The starting design was an 88-residue helical minibinder set against a bacterial DUF86 domain-containing protein, which it met mainly through its second and third helices. All structures and binding outcomes described here came from computation, not experiment.

Target sequence: MTRGQLDPEVVRSHLAALREALGNLRRHAGRSAAELRANADLRWTVERGLQLCVQNALDIATHLAAASGLDSPDYATAIDRLAELSVLSADFAAALRPIAGFRNVLVHGYLQVDLAIVEGVLKNRLGQLEEFARLVEDFLSRAGTS

Starting design: SEERRRAYEETSRRLDAILPELRELAAEDRALDQTPEFQFLVRRFAAGELTPAERRAFRALLRQKARRVRVAREAYAFQDRLERLAYQ

Predicted starting complex, target first:
Amino acid sequence: MTRGQLDPEVVRSHLAALREALGNLRRHAGRSAAELRANADLRWTVERGLQLCVQNALDIATHLAAASGLDSPDYATAIDRLAELSVLSADFAAALRPIAGFRNVLVHGYLQVDLAIVEGVLKNRLGQLEEFARLVEDFLSRAGTS
Amino acid sequence: SEERRRAYEETSRRLDAILPELRELAAEDRALDQTPEFQFLVRRFAAGELTPAERRAFRALLRQKARRVRVAREAYAFQDRLERLAYQ
Repeated sequence: MTRGQLDPEVVRSHLAALREALGNLRRHAGRSAAELRANADLRWTVERGLQLCVQNALDIATHLAAASGLDSPDYATAIDRLAELSVLSADFAAALRPIAGFRNVLVHGYLQVDLAIVEGVLKNRLGQLEEFARLVEDFLSRAGTS
Repeated sequence: SEERRRAYEETSRRLDAILPELRELAAEDRALDQTPEFQFLVRRFAAGELTPAERRAFRALLRQKARRVRVAREAYAFQDRLERLAYQ
């Protein structure tokens, strides 16, 4: 059972880390699986950057879900809670939800990371993560009105 | 293939069947979002200032939104499946 209040400074700390990782990844958004395979330093930078983006996004979702008082047994449910909270639209939350599974792929990457998946995320999901950050920031701004 | 075509048509029918419900739920969700009670509680939540009574009230309102979120997720899954079936 989670009983804490939303702590905006915790959320802002995760947002800062997410935006920093996104900024670093933007330099590599056009990289192919072949380029990642051929250059270990690039590959490690991209994989770590993606891990930081995904983990910070999911930590924000977990924090907000926990503060709502609704249970959140996994990351995918935490994303659903953000739609219920109107932090995200339901359509955006549904589209974002697969990052919970991608986080598991990145954590287990010692065995084998499919670089085609990494390439796809670089090309197609950085904008999604950037929008997530914007929506969370907009949500926090609501605290200034009553 | 013939099996893939039938799967595509079945998935398309299922998606079409839930879209009216999703539109109704979206309208209900917008109406809830516009209520003074929800707007007040969301601002208190965002500030980290919900009292225990406010938290209980807020949670009850959030439970009203869960069906729309679930149906939207189902619609997205059907759309994703249709895209995969079209490219095989």

On binder helix 2, F45 sat in a largely nonpolar patch formed by target L6, L64, A67, S68, L85 and F139. Helix 3 ran across target L70, E84 and A90 to A94 and A95, with binder R73 forming a salt bridge to target D80. The loop between these helices lay beside target Q5, and binder D33 on helix 1 hydrogen-bonded to target S86.

## Design 1: R59Q

R59Q gave far lower predicted affinity than the starting design. On binder helix 3, the arginine had rested against target loop residues G69 and L70. The shorter, neutral glutamine may have covered this loop less well, but the variant could not be placed reliably, so its contacts were unknown.

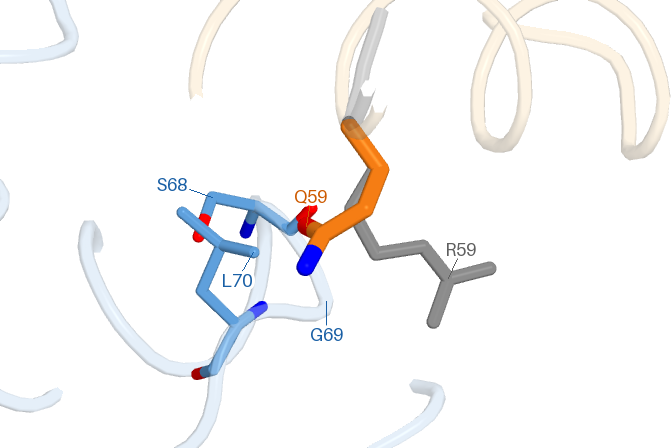
R59Q overlaid on the earlier pose near target S68, G69 and L70, with the old side chain gray, the new one orange and target residues blue. Dashes in these pictures mark polar contacts in a single prediction; the discussion ignores those that don't recur across predictions.

## Design 2: F45H

F45H, also made in the starting design, ranked far lower. The helix 2 phenylalanine had occupied the patch around target L6, L64, L85 and F139, and no dependable pose emerged with histidine. A smaller, polar ring was probably a poor match for these hydrophobic neighbors.

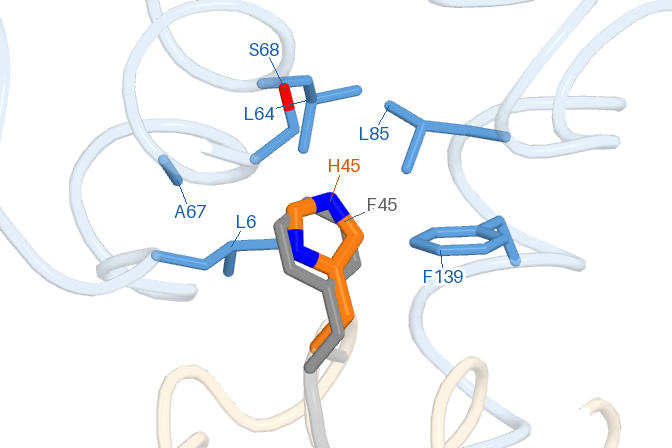
F45H overlaid on the earlier pose among target L6, L64, A67, S68, L85 and F139.

## Design 3: V42A

V42A improved predicted binding, and this variant became the working design. On binder helix 2, valine had contacted target F139 and R142, whereas alanine only grazed F139. Binder A46 lost contact with target A143, while binder R68 gained contact with target A90. The smaller side chain may have let the helices settle differently, though the contacts did not establish this.

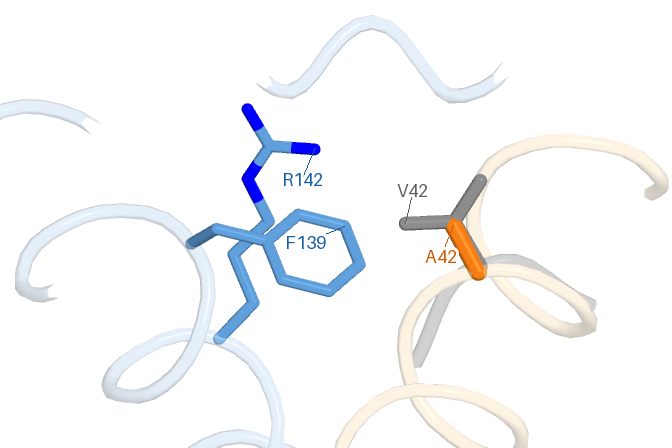
V42A beside target F139 and R142.

## Design 4: Y76R

Adding Y76R to the working design reduced predicted binding. The arginine, on binder helix 3, kept tyrosine's contacts with target A94 and A95 and added a salt bridge to target D91. Binder R55 also gained a hydrogen bond to the backbone of target G4. These polar gains apparently did not make up for removing an aromatic ring from the alanine surface.

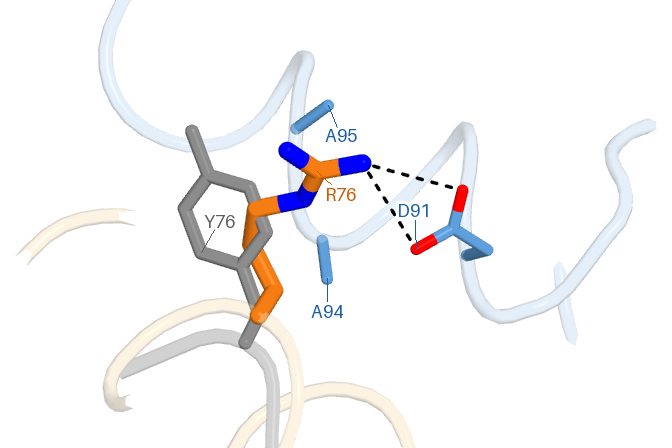
Y76R with target D91, A94 and A95.

## Design 5: L50A

With L50A, predicted affinity was lower than for the working design. This binder loop residue retained its backbone hydrogen bond to target Q5, and binder G48 gained its own to the same residue. The contacts did not explain the decline; leucine may have helped support the loop.

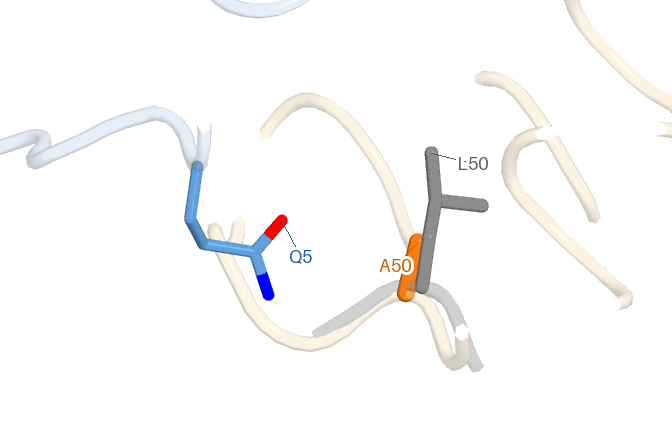
L50A next to target Q5.

## Design 6: K65R

K65R ranked below the working design. Like lysine, arginine at this helix 3 position lay against target E84 and hydrogen-bonded to target S86, and it added a hydrogen bond to the E84 backbone. Binder A46 regained target A143, but binder R43 lost target R142. The bulkier charged group may have shifted the fit elsewhere.

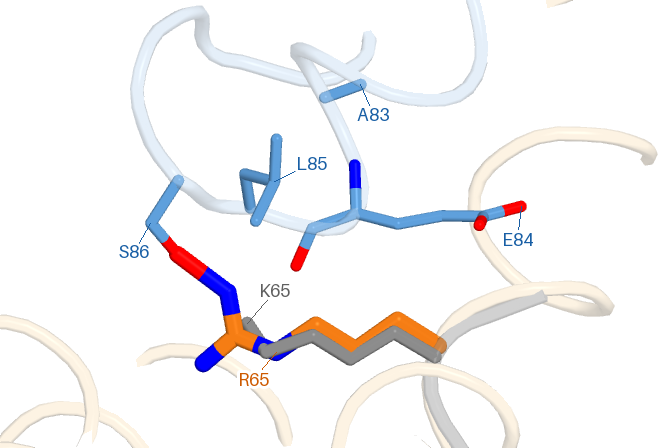
K65R alongside target A83, E84, L85 and S86.

## Design 7: L50P

Predicted binding was reduced by L50P. The binder loop lost this residue's backbone hydrogen bond to target Q5, leaving only a glancing contact. Proline lacks an amide hydrogen and restricts the backbone, which could account for the lost bond. However, alanine had kept the bond and still ranked lower, suggesting that the leucine side chain also mattered.

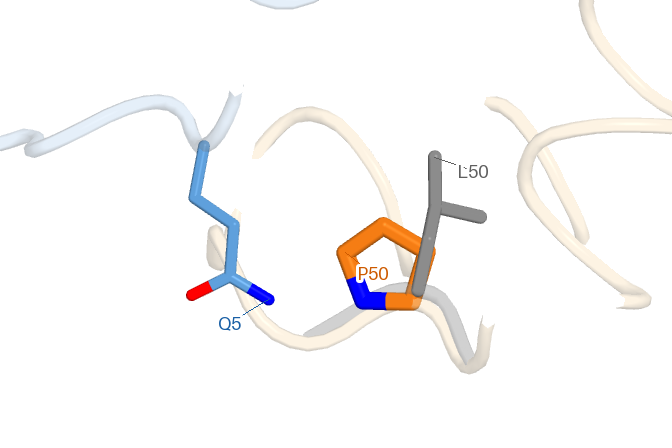
L50P next to target Q5.

## Design 8: Y76K

Y76K lowered predicted affinity relative to the working design. Lysine still reached target A94 and A95 from helix 3, so the contact partners were unchanged. Together with Y76R, this suggested that the small nonpolar surface suited a flat ring better than a flexible, positively charged chain.

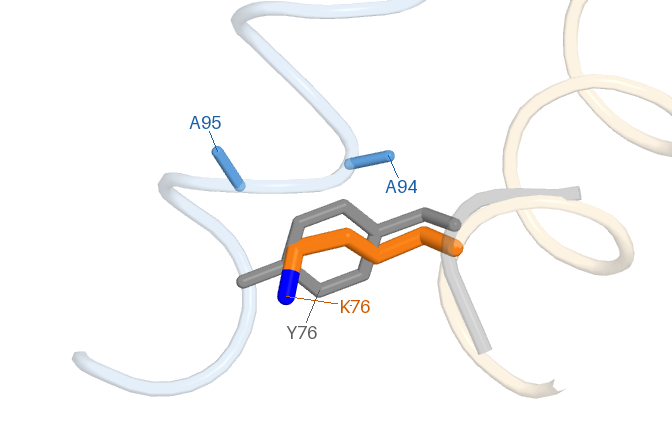
Y76K against target A94 and A95.

## Design 9: F45K

F45K ranked far below the working design. No trustworthy placement was obtained for the variant. In the earlier pose, lysine would have brought a charge into the patch lined by target L6, L64, L85 and F139, probably at a high cost in lost hydration.

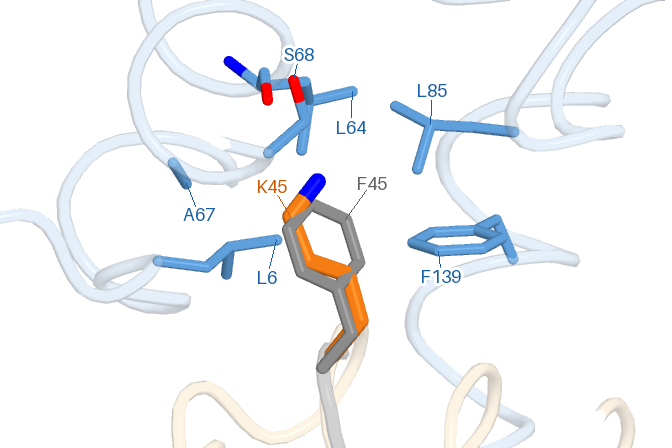
F45K superimposed on the earlier pose, with target L6, L64, A67, S68, L85 and F139.

## Design 10: F45I

F45I sharply reduced predicted binding. Isoleucine kept contact with target S68 and F139 but no longer packed against target L6, L64, A67 or L85. Binder R43 and R63 also lost their contacts with target R142 and L70, respectively. Hydrophobicity alone thus seemed insufficient, as the shorter, branched side chain lacked the reach of the phenyl ring.

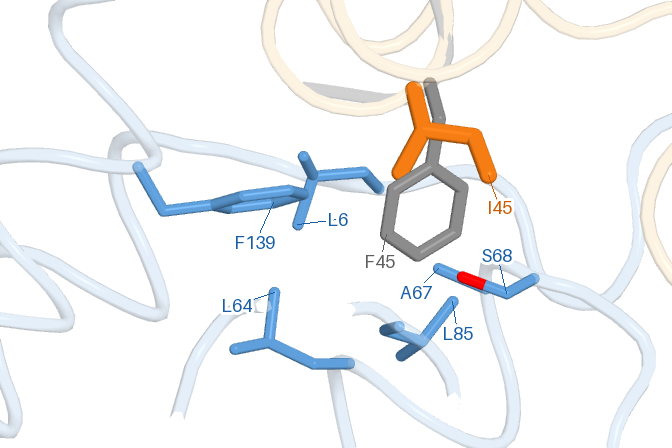
F45I among target L6, L64, A67, S68, L85 and F139.

## Design 11: V69A

For V69A, predicted affinity was much lower than for the working design. The helix 3 valine had nestled against target D80, A83 and E84, while alanine only brushed D80 and E84. Binder L62 gained target S68, but binder R68 and A72 lost target A90, and binder Y76 lost target A95. Valine's bulk therefore appeared to help seat this whole stretch of helix.

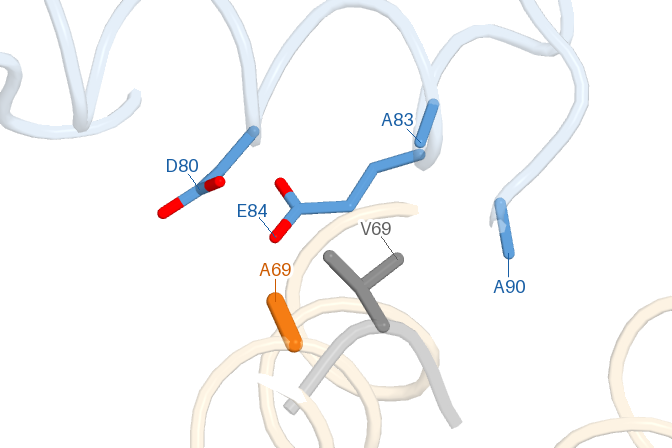
V69A with target D80, A83, E84 and A90.

## Design 12: F58M

The F58M design ranked lower than the working design. Phenylalanine on binder helix 3 had leaned on target L85, whereas methionine found no lasting partner on the target. Binder A46 and L62 picked up target A143 and E84, respectively, and binder R63 lost target L70. The rigid ring probably covered the target leucine better than a flexible chain could.

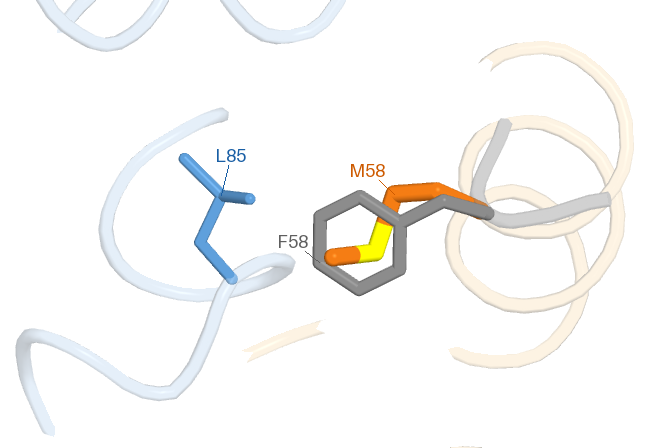
F58M near target L85.

## Design 13: A66G

A66G reduced predicted binding. Both residues made only marginal contact with target E84, and binder A46 gained contact with target A143, so the interface offered no clear cause. Glycine's low helix propensity may have destabilized binder helix 3.

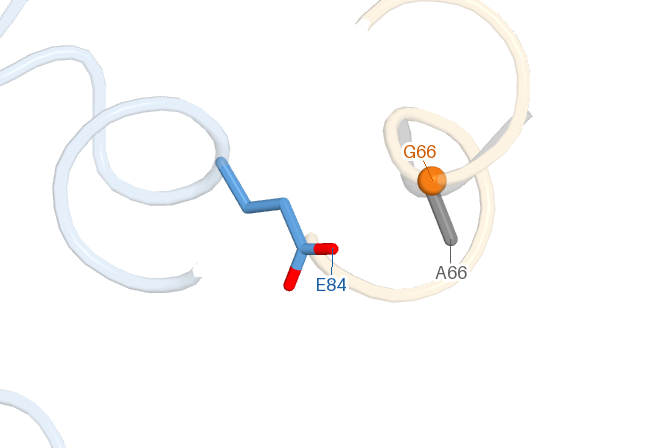
A66G near target E84.

## Design 14: F45H

F45H, this time in the working design carrying V42A, again gave far lower predicted affinity. As before, the binding mode was too uncertain to interpret. The hydrophobic patch around target L64, L85 and F139 seemed to disfavor a polar ring in either background.

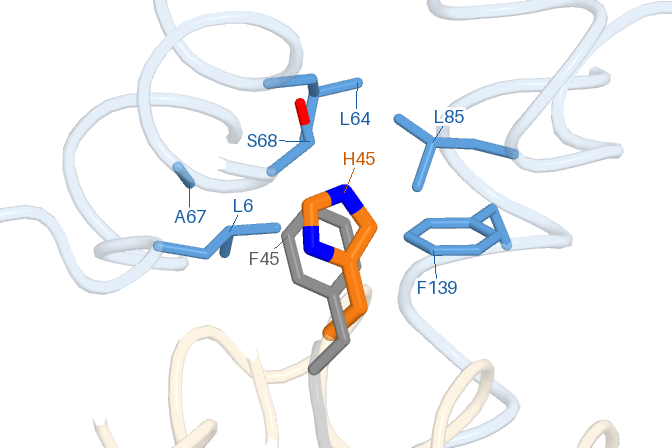
F45H placed on the earlier pose, with target L6, L64, A67, S68, L85 and F139.

## Design 15: F78L

F78L ranked below the working design. Neither side chain at this helix 3 position touched the target consistently, leaving the result unexplained by contacts. An effect on the binder's own fold was possible.

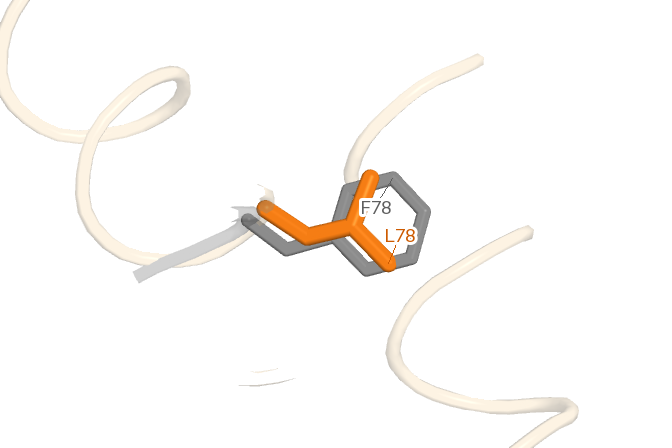
F78L, with no target residue near enough to be drawn.

## Design 16: G48N

Predicted binding was greatly reduced with G48N. In the binder loop, glycine had only skimmed target Q5 and L6; asparagine pressed against both and hydrogen-bonded to the L6 backbone. However, binder L50 lost its backbone hydrogen bond to target Q5, and binder F45 lost target L64. The added side chain may have reshaped the loop at the expense of more valuable contacts.

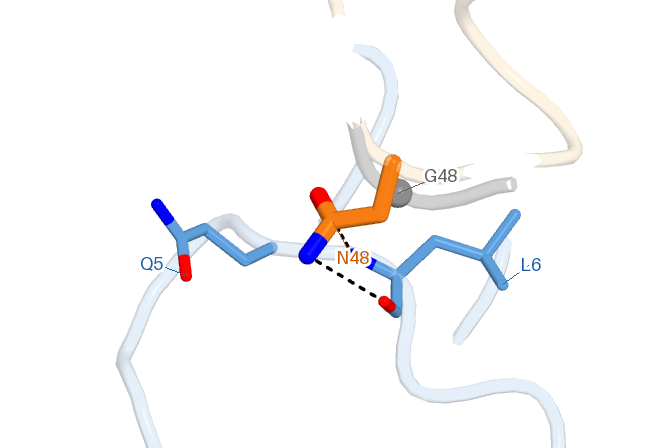
G48N beside target Q5 and L6.

## Design 17: R68H

R68H gave higher predicted affinity and joined V42A in the working design. Histidine, like arginine, lay against target A90 from binder helix 3, so the contacts did not reveal the cause. A compact, mostly neutral ring may have suited this small nonpolar residue better than a long cation.

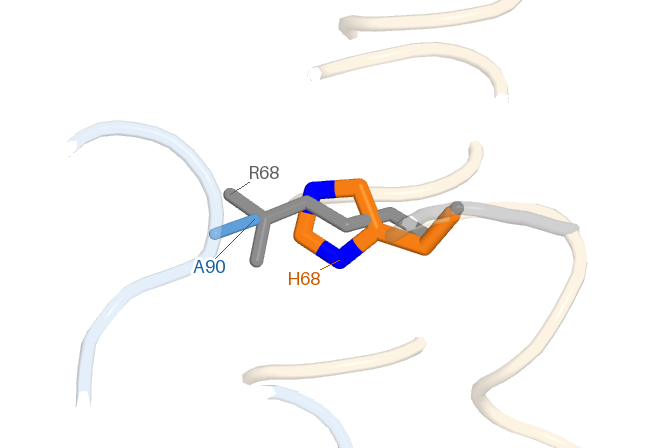
R68H against target A90.

## Design 18: F38N

F38N ranked lower than the updated working design. The helix 2 phenylalanine had rested on target S86, but asparagine held no persistent contact, and binder R59 lost target L70. The small polar side chain probably removed packing that helped position the binder.

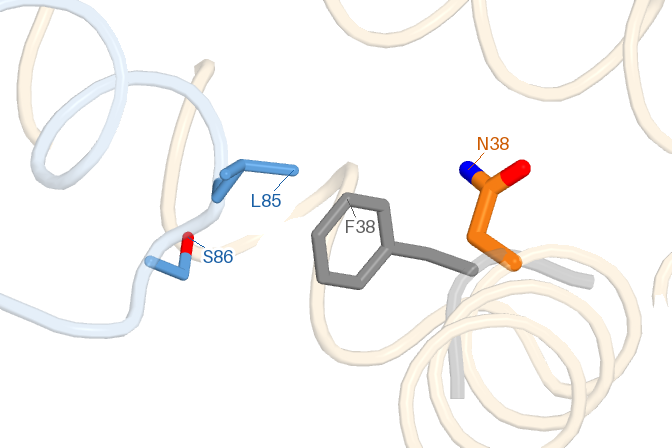
F38N near target L85 and S86.

## The resulting design and the target's preferences

The best design overall carried V42A and R68H. It ranked far higher than the starting design, and its interface was predicted with confidence.

Final design: SEERRRAYEETSRRLDAILPELRELAAEDRALDQTPEFQFLARRFAAGELTPAERRAFRALLRQKARHVRVAREAYAFQDRLERLAYQ

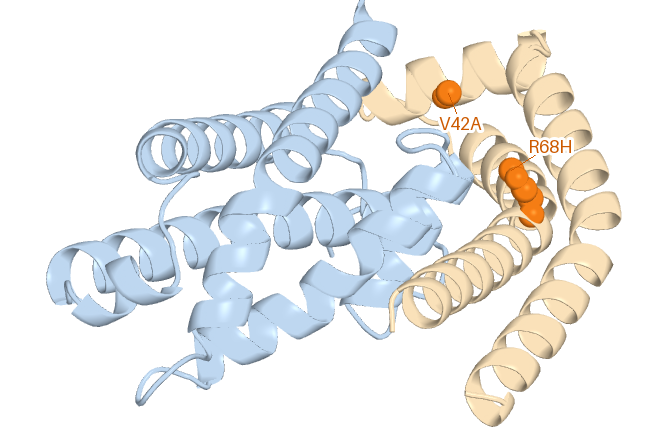
The whole final complex, with the target pale blue, the binder pale orange and the mutated side chains A42 and H68 as orange spheres.

The predictions favored an interface built on binder F45, a large nonpolar ring spanning the patch around target L6, L64, L85 and F139. They also strongly favored valine over alanine at binder position 69, against target D80, A83 and E84, and arginine over glutamine at binder position 59, along target G69 and L70. Binder aromatics F38, F58 and Y76 were preferred against target S86, L85 and the A94–A95 surface, respectively. Smaller residues were favored at binder positions 42 (alanine) and 68 (histidine), as was retaining G48 and L50 in the binder loop and K65, A66 and F78 in helix 3.

The predictions disfavored polar, charged or shorter branched residues at binder position 45, cations at position 76, glycine at position 66 and the tested loop substitutions. An added hydrogen bond or salt bridge did not by itself signal better predicted binding, and preserving the existing packing appeared to matter more.